Q: A glutamate on one of the target's helices sits between two positive side chains of this 64-residue minibinder. The target is a GIY-YIG nuclease family protein from Gammaproteobacteria.

Target sequence: MAGLSGPSGGAGWQVYIIHCSDGSLYTGITTDVERRLAQHGAGRGARYFRGRDPERLVYLEDGHDRSSASRREAAIKQLQREDKWRLIESAANRLHGRGPDAGDA

Starting binder: MKEFLFMIKVRKGGKTIVIVVFKDKNGNYYLYYYEVDKDTDEPEEARYTLKSEEEMKEMIRRLL

In silico complex, binder last:
């Protein structure tokens, strides 16, 4: 019997970018972006938010395990600000809806 | 396909409350509630799905 499994400990990782009050862009990974964003807002997240507030979630990427999410996070952190905005506007951004199949629009 | 709408942060009586709201294309609102008390350091968390802007606003009023 072929079963469908729910998320496991090694799957369901997300890569995200937050636009902050000082205009900066913060990249992180999580299994639950809504909760993580709330933690950052409450001061229970990254130290990055001790002088700036998270304002908006601007990028979301699903479908990772922890290892691939970590590598993707590192790659995104190396991008120049212009390239980060290009990524945010791209079809890879789950906040925009359908990603790779958007060519028919 | 959820769209981020806004985040609210309120400090109230030694507690910090954060509410995060998303909306989907079908008009559903997803509300994540996070509350932490400095004294206990244990957060309270809740999720709500609301079917209209008015229900979402009403829920926020109840939570704050």
């Amino acid at each position: 019997m072929a079963g469908l499994s729910g998320p496991s400990g090694g799957a369901g990782w997300q890569v995200y970018i937050i636009h902050c009050s000082d205009g900066s862009l913060y990249t992180g990974i999580t299994t639950d972006v809504e909760r993580r964003l709330a933690q950052h807002g409450a001061g229970r997240g990254a130290r990055y938010f001790r002088g700036r507030d998270p304002e908006r979630l601007v990028y979301l990427e699903d479908g990772h395990d922890r290892s691939s999410a970590s590598r993707r996070e590192a790659a995104i952190k190396q991008l120049q600000r212009e390239d980060k905005w290009r990524l945010i506007e791209s079809a890879a951004n789950r906040l925009h809806g359908r990603g790779p199949d958007a060519g028919d629009a | 396909m959820k769209e981020f709408l806004f985040m609210i942060k309120v400090r109230k009586g030694g507690k910090t409350i954060v509410i995060v709201v998303f909306k989907d294309k079908n008009g559903n609102y997803y509300l994540y509630y996070y509350e932490v008390d400095k004294d206990t350091d244990e957060p309270e968390e809740a999720r709500y799905t609301l079917k209209s802007e008015e229900e979402m606003k009403e829920m926020i009023r109840r939570l704050l």

How do they meet?

A: That glutamate is Glu34. The binder lays a four-stranded sheet over its helix and the neighboring strand and loops. All structures and outcomes here are computed, with no measured affinities behind them. Mutations are always in the binder, and the parent is the best design so far.

Q: Does F4M/P43K/R47A make the association less stable?

A: Yes, far less stable in the prediction, with no reliable pose. In the parent, Phe4 packs against target Leu37, Arg56 and Leu57, and Arg47 pairs with target Asp32 and Glu34. Losing the ring or the charge could matter; binder Pro43 only grazes the target.

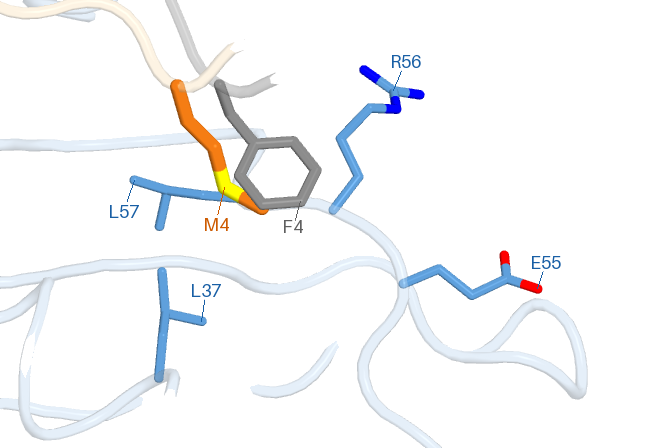
F4M near target Leu37, Arg56 and Leu57, with the old side chain gray, the new one orange and target residues blue. The close-ups each come from a single predicted structure, whose polar contacts are dashed; the description keeps to bonds found in a majority of the models.

Q: Tighter or looser binding after F4G/V20M/F22W/D41Y?

A: Much looser, as modelled, and the placement is uncertain. The binder gives up Phe4's ring and Asp41's salt bridge to target Arg44. Larger residues replacing Val20 and Phe22 may also crowd the target helix.

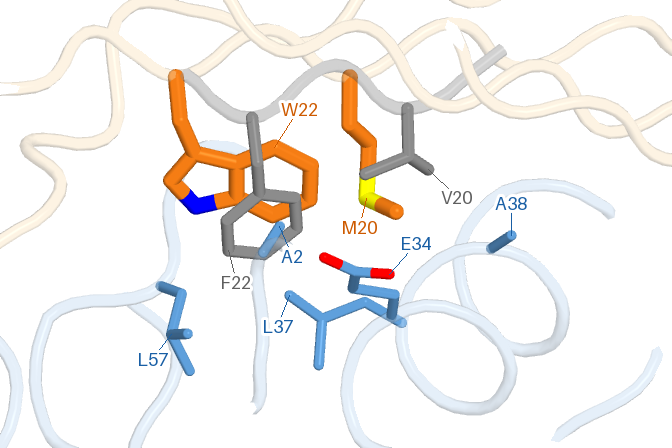
F22W and V20M near target Glu34, Leu37, Ala38 and Leu57.

Q: Would you expect M1G/V18A/V20A/Y32R to help the binder engage?

A: No, it is predicted to hinder engagement badly, leaving no dependable pose. Binder Val18, Val20 and Tyr32 all cover target Ala38, while Met1 touches target Gly97. The combination may thin that cover too much, and the new arginine could repel target Arg35.

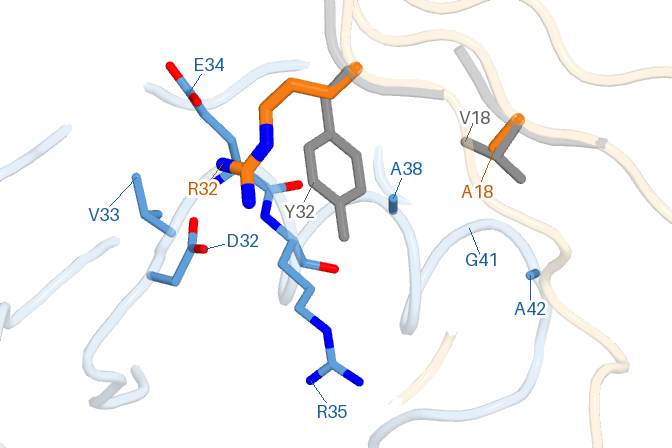
Y32R and V18A, laid onto the parent's pose, near target Glu34, Arg35, Ala38 and Ala42.

Q: Should I prioritize M7F/T16I/F22M?

A: No, predicted binding falls steeply and the docking is unresolved. Binder Met7 fits against target Leu37 and Pro54, Thr16 against Ala42, and Phe22 against Glu34 and Leu57. All three replacements are hydrophobic, so shape may be the problem.

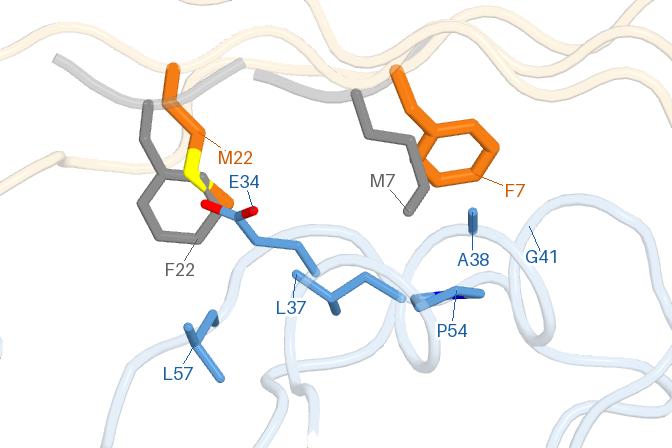
F22M and M7F near target Glu34, Leu37, Pro54 and Leu57.

Q: Before I order K2M/V36N/R47Y, does it hurt binding?

A: Yes, computed binding suffers greatly, with no convincing complex. Removing binder Lys2 and Arg47 takes away both salt bridges to target Glu34 and the one to Asp32, a plausible cause. Binder Val36, which rests on target Arg44, also turns polar.

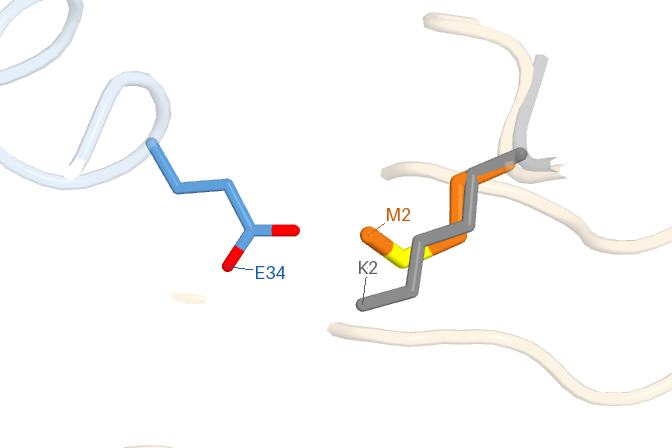
K2M, laid onto the parent's pose, near target Glu34.

Q: Estimate whether F4N/V20A/Y32R improves, impairs or maintains binding.

A: It likely impairs it severely; the model finds no trustworthy arrangement. Binder Phe4 and Val20 flank target Leu37, and Tyr32 lies across Glu34, Arg35 and Ala38. Smaller or more polar replacements probably cover this patch poorly.

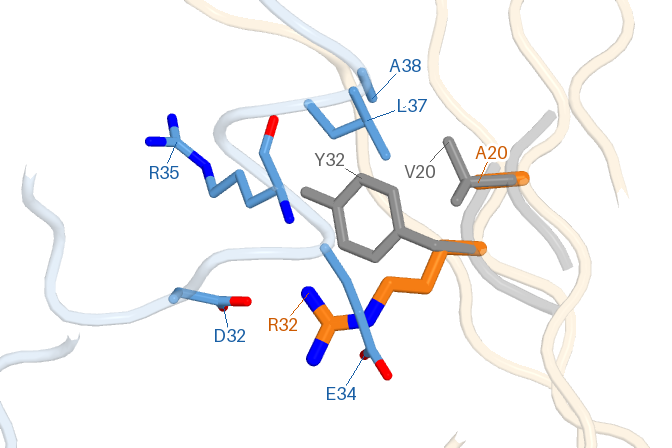
Y32R and V20A, laid onto the parent's pose, near target Glu34, Arg35, Leu37 and Ala38.

Q: Does M1H/M7F/Y34D destabilize the association?

A: Yes, heavily in the prediction, and the pose becomes doubtful. Binder Tyr34 covers target Ala38, Gln39, Ala42 and Arg44. Aspartate would put a charge beside the alanines, though either accompanying mutation could contribute.

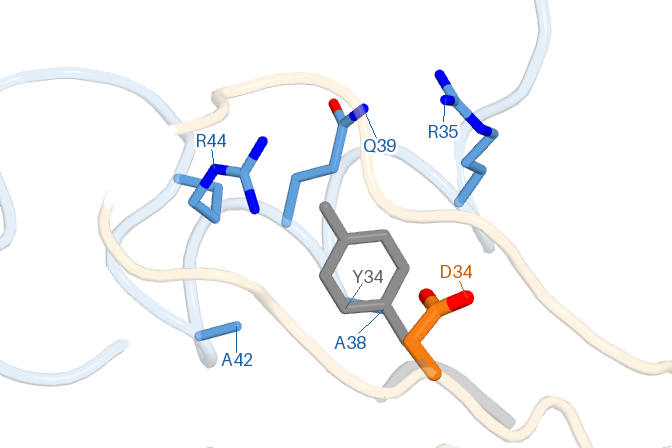
Y34D, laid onto the parent's pose, near target Ala38, Gln39, Ala42 and Arg44.

Q: Tighter or looser after M1G/T16S/D41G?

A: Tighter, as predicted, so this becomes the parent. Binder Gly1 brushes target Arg94 instead of packing on Gly97, and Ser16 keeps the contact with Ala42. Binder Gly41 and Tyr34 largely let go of target Arg44, salt bridge included. Binder Lys9 moves its hydrogen bond from target Gly41's backbone to Pro54's, and Met7 reaches target Glu55. These contacts don't clearly explain the gain.

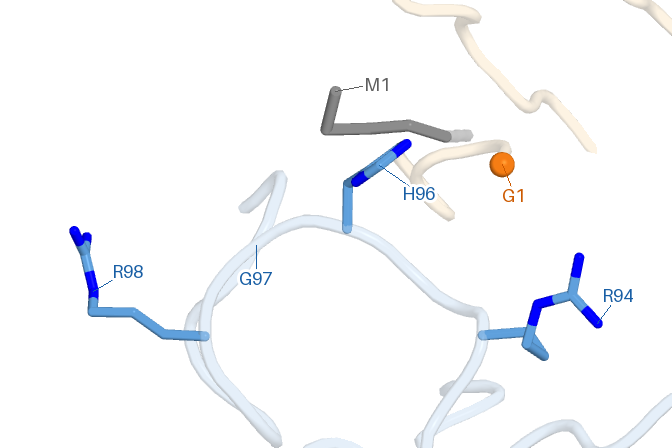
M1G near target Arg94, His96 and Gly97.

Q: Would you expect L5V/V18A/Y34A/K38E to help?

A: No, it should hinder engagement considerably, and the modelled pose shifts. Binder Ala18 keeps valine's contacts, but Ala34 holds only target Ala38, losing Gln39 and Ala42. Binder Val5 loses a backbone hydrogen bond to target Arg56; position 38 makes no steady contact either way. New contacts form with target Arg44 and Gln39, but those from binder Lys9 to Pro54 and Ser16 to Ala42 disappear. Shrinking two neighbors together may leave the helix undersupported.

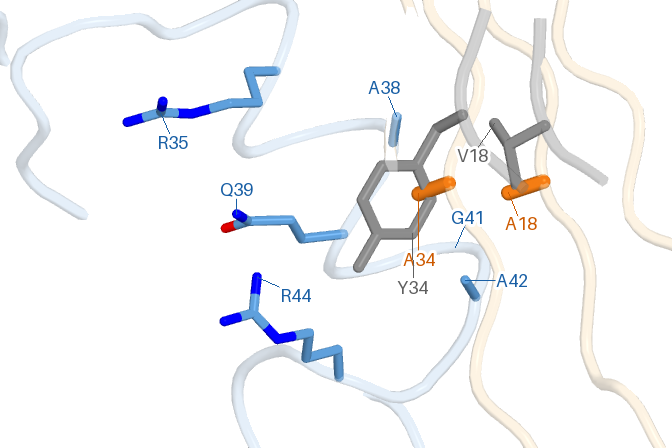
V18A and Y34A near target Ala38, Gln39, Gly41 and Ala42.

Q: Is F4W/L5M/S16E/E45A worth prioritizing?

A: No, predicted binding drops sharply, without a credible pose. Tryptophan may overfill binder Phe4's place beside Leu5, which bonds to target Arg56. The binder also puts a charge near target Ala42 and loses Glu45's salt bridge to target Arg35.

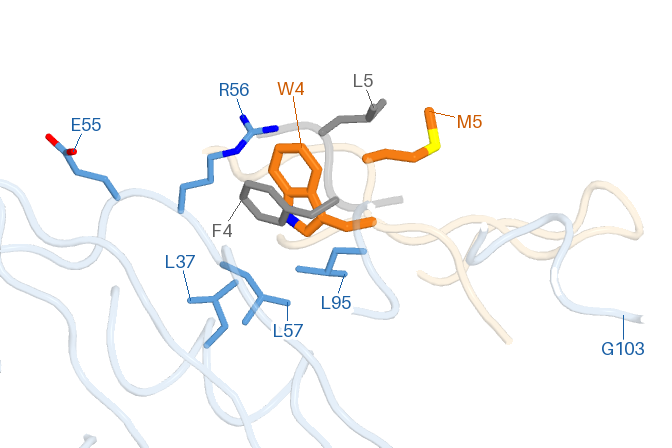
F4W and L5M near target Leu37, Arg56 and Leu57.

Q: Before K2R/K9R/F22L goes on the order sheet, does it hurt binding?

A: No, it helps in the prediction and becomes the parent. Binder Arg2 keeps lysine's salt bridge to target Glu34 and backbone bond to His96. Binder Arg9 retains its links to target Gly41, Asp53 and Pro54 and adds packing on Asp53, perhaps the source of the gain. Binder Leu22 loses target Leu57 and only grazes Glu34, so that ring seems dispensable.

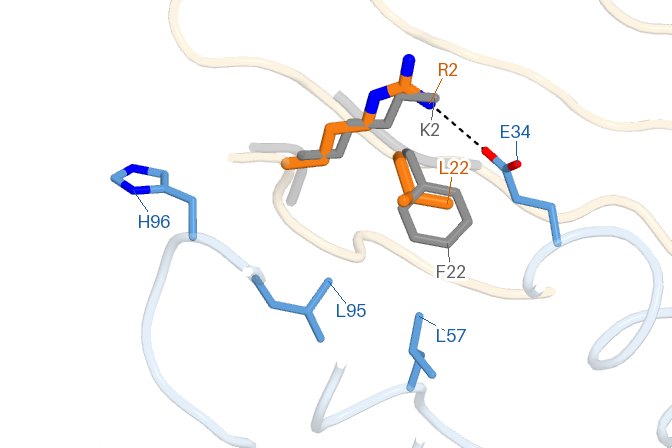
K2R and F22L near target Glu34, Leu57 and His96.

Q: What is your estimate for R9W/S16A/V18N?

A: It likely impairs binding greatly, with no settled placement. Tryptophan cannot replace binder Arg9's salt bridge to target Asp53. Asparagine brings a polar group against target Ala38, Gly41 and Ala42, and binder position 16 loses its hydroxyl.

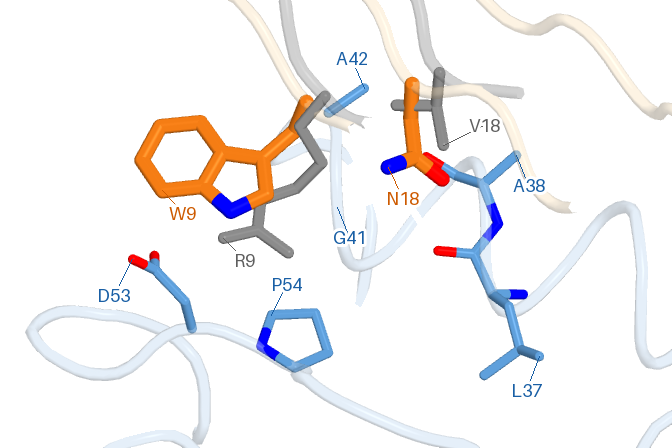
V18N and R9W near target Ala38, Ala42, Asp53 and Pro54.

Q: Does R2K/V18A/Y34M/P43V make the association less stable?

A: No, it is predicted to be more stable, and this is the new parent. Binder Lys2 and Ala18 keep their predecessors' contacts, and Met34 covers target Ala38, Gln39 and Ala42 as tyrosine does. Binder Val43 grazes target Arg44, and Arg9 gains packing on Pro54. V18A also appears in two weaker designs, so it may need substantial neighbors such as binder Val20 and Met34. No single mutation can take the credit.

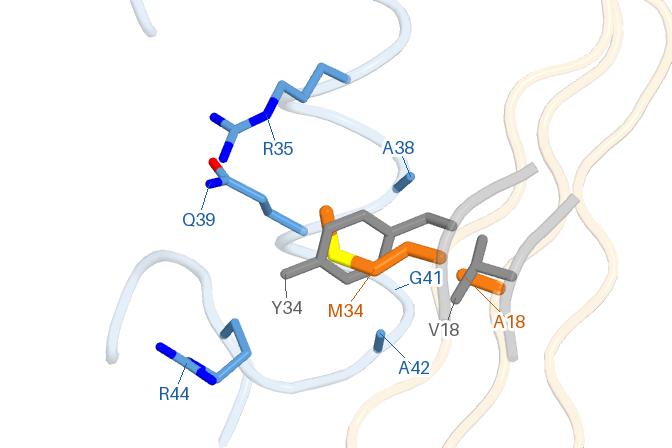
Y34M and V18A near target Ala38, Gln39, Gly41 and Ala42.

Q: Tighter or looser with E3G/F4M/R9K?

A: Far looser, as computed, with an unreliable pose. Binder Glu3 packs on target His96, and Phe4 both packs on and backbone-bonds to Arg56. Glycine and methionine may loosen this strand. Lysine already serves at position 9 in earlier parents, making it a weaker suspect.

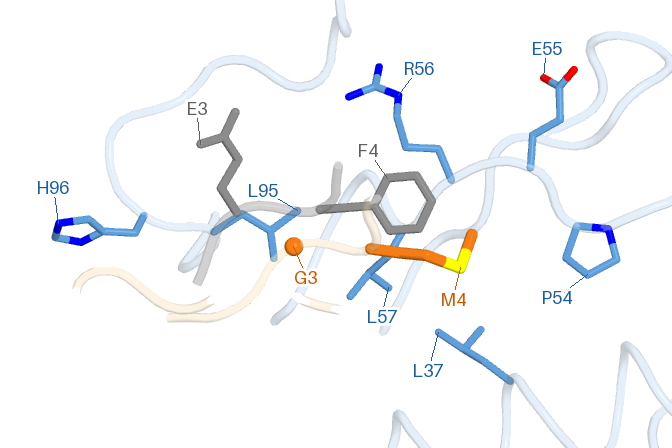
F4M and E3G near target Leu37, Arg56, Leu57 and His96.

Q: Would you expect M7I/Y32Q/M34E to aid engagement?

A: No, the prediction is much worse and gives no firm docking. Branched isoleucine may not follow binder Met7's path along target Leu37, Gly41 and Pro54. Glutamine and glutamate also make the surface facing target Ala38 more polar.

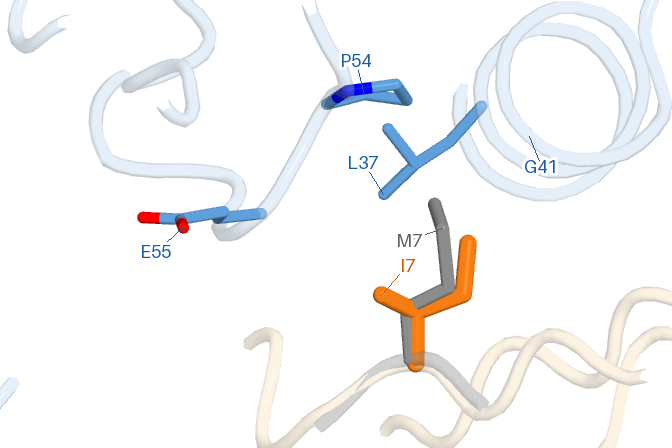
M7I, laid onto the parent's pose, near target Leu37, Gly41 and Pro54.

Q: Should I prioritize K2E/F4Y/R9L/R47K?

A: No, predicted binding falls a long way. Binder Glu2 keeps its backbone bond to target His96 and Lys47 still pairs with Asp32, but both salt bridges to target Glu34 vanish, a likely cost. Binder Leu9 loses the Asp53 salt bridge, which Arg11 picks up, and the Pro54 contacts. Binder Tyr4 preserves the ring's packing, hydrogen bonding to target Glu55's backbone in place of Arg56.

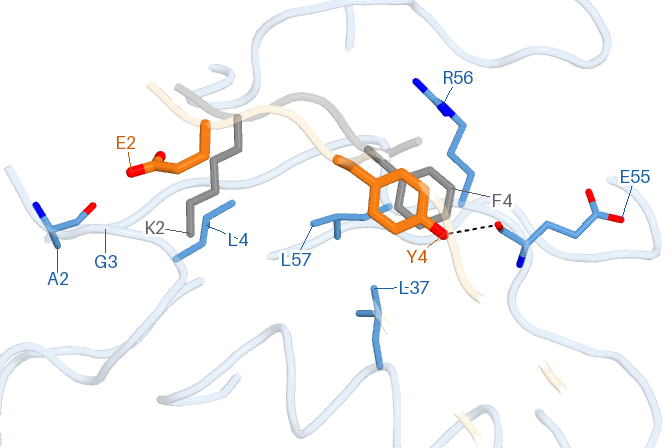
F4Y and K2E near target Leu37, Glu55, Arg56 and Leu57.

Q: Which design is best overall?

A: The one carrying M1G/K9R/T16S/V18A/F22L/Y34M/D41G/P43V. It is predicted to bind far better than the start, with a confidently modelled interface.

Final binder: GKEFLFMIRVRKGGKSIAIVVLKDKNGNYYLYYMEVDKDTGEVEEARYTLKSEEEMKEMIRRLL

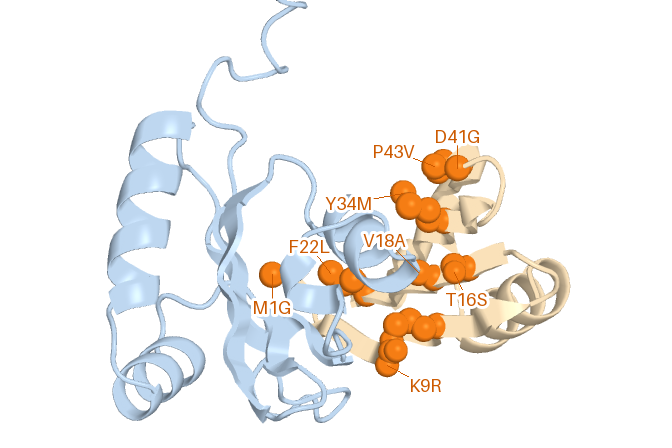
The whole final complex, target pale blue and binder pale orange, with side chains that differ from the start as orange spheres.

Q: What does this target want from a binder?

A: The predictions favor a largely nonpolar center edged with complementary charges. Binder Phe4, Met7 and Val20 surround target Leu37, while Tyr32, Met34 and the small Ala18 and Ser16 cover the stretch around Ala38 and Ala42. Positive side chains at binder positions 2, 47 and 9 meet target Glu34, Asp32 and Asp53, and binder Glu45 meets Arg35. Backbone bonds to target Arg56 and His96 hold the binder's first residues.

The predictions disfavor removing those charges, putting polar groups over target Ala38, or shrinking adjacent packing residues together. Every design replacing binder Phe4 or Met7 fares much worse, whereas Phe22's ring and the salt bridge to target Arg44 appear expendable. Because mutations always come in groups, each preference remains an inference.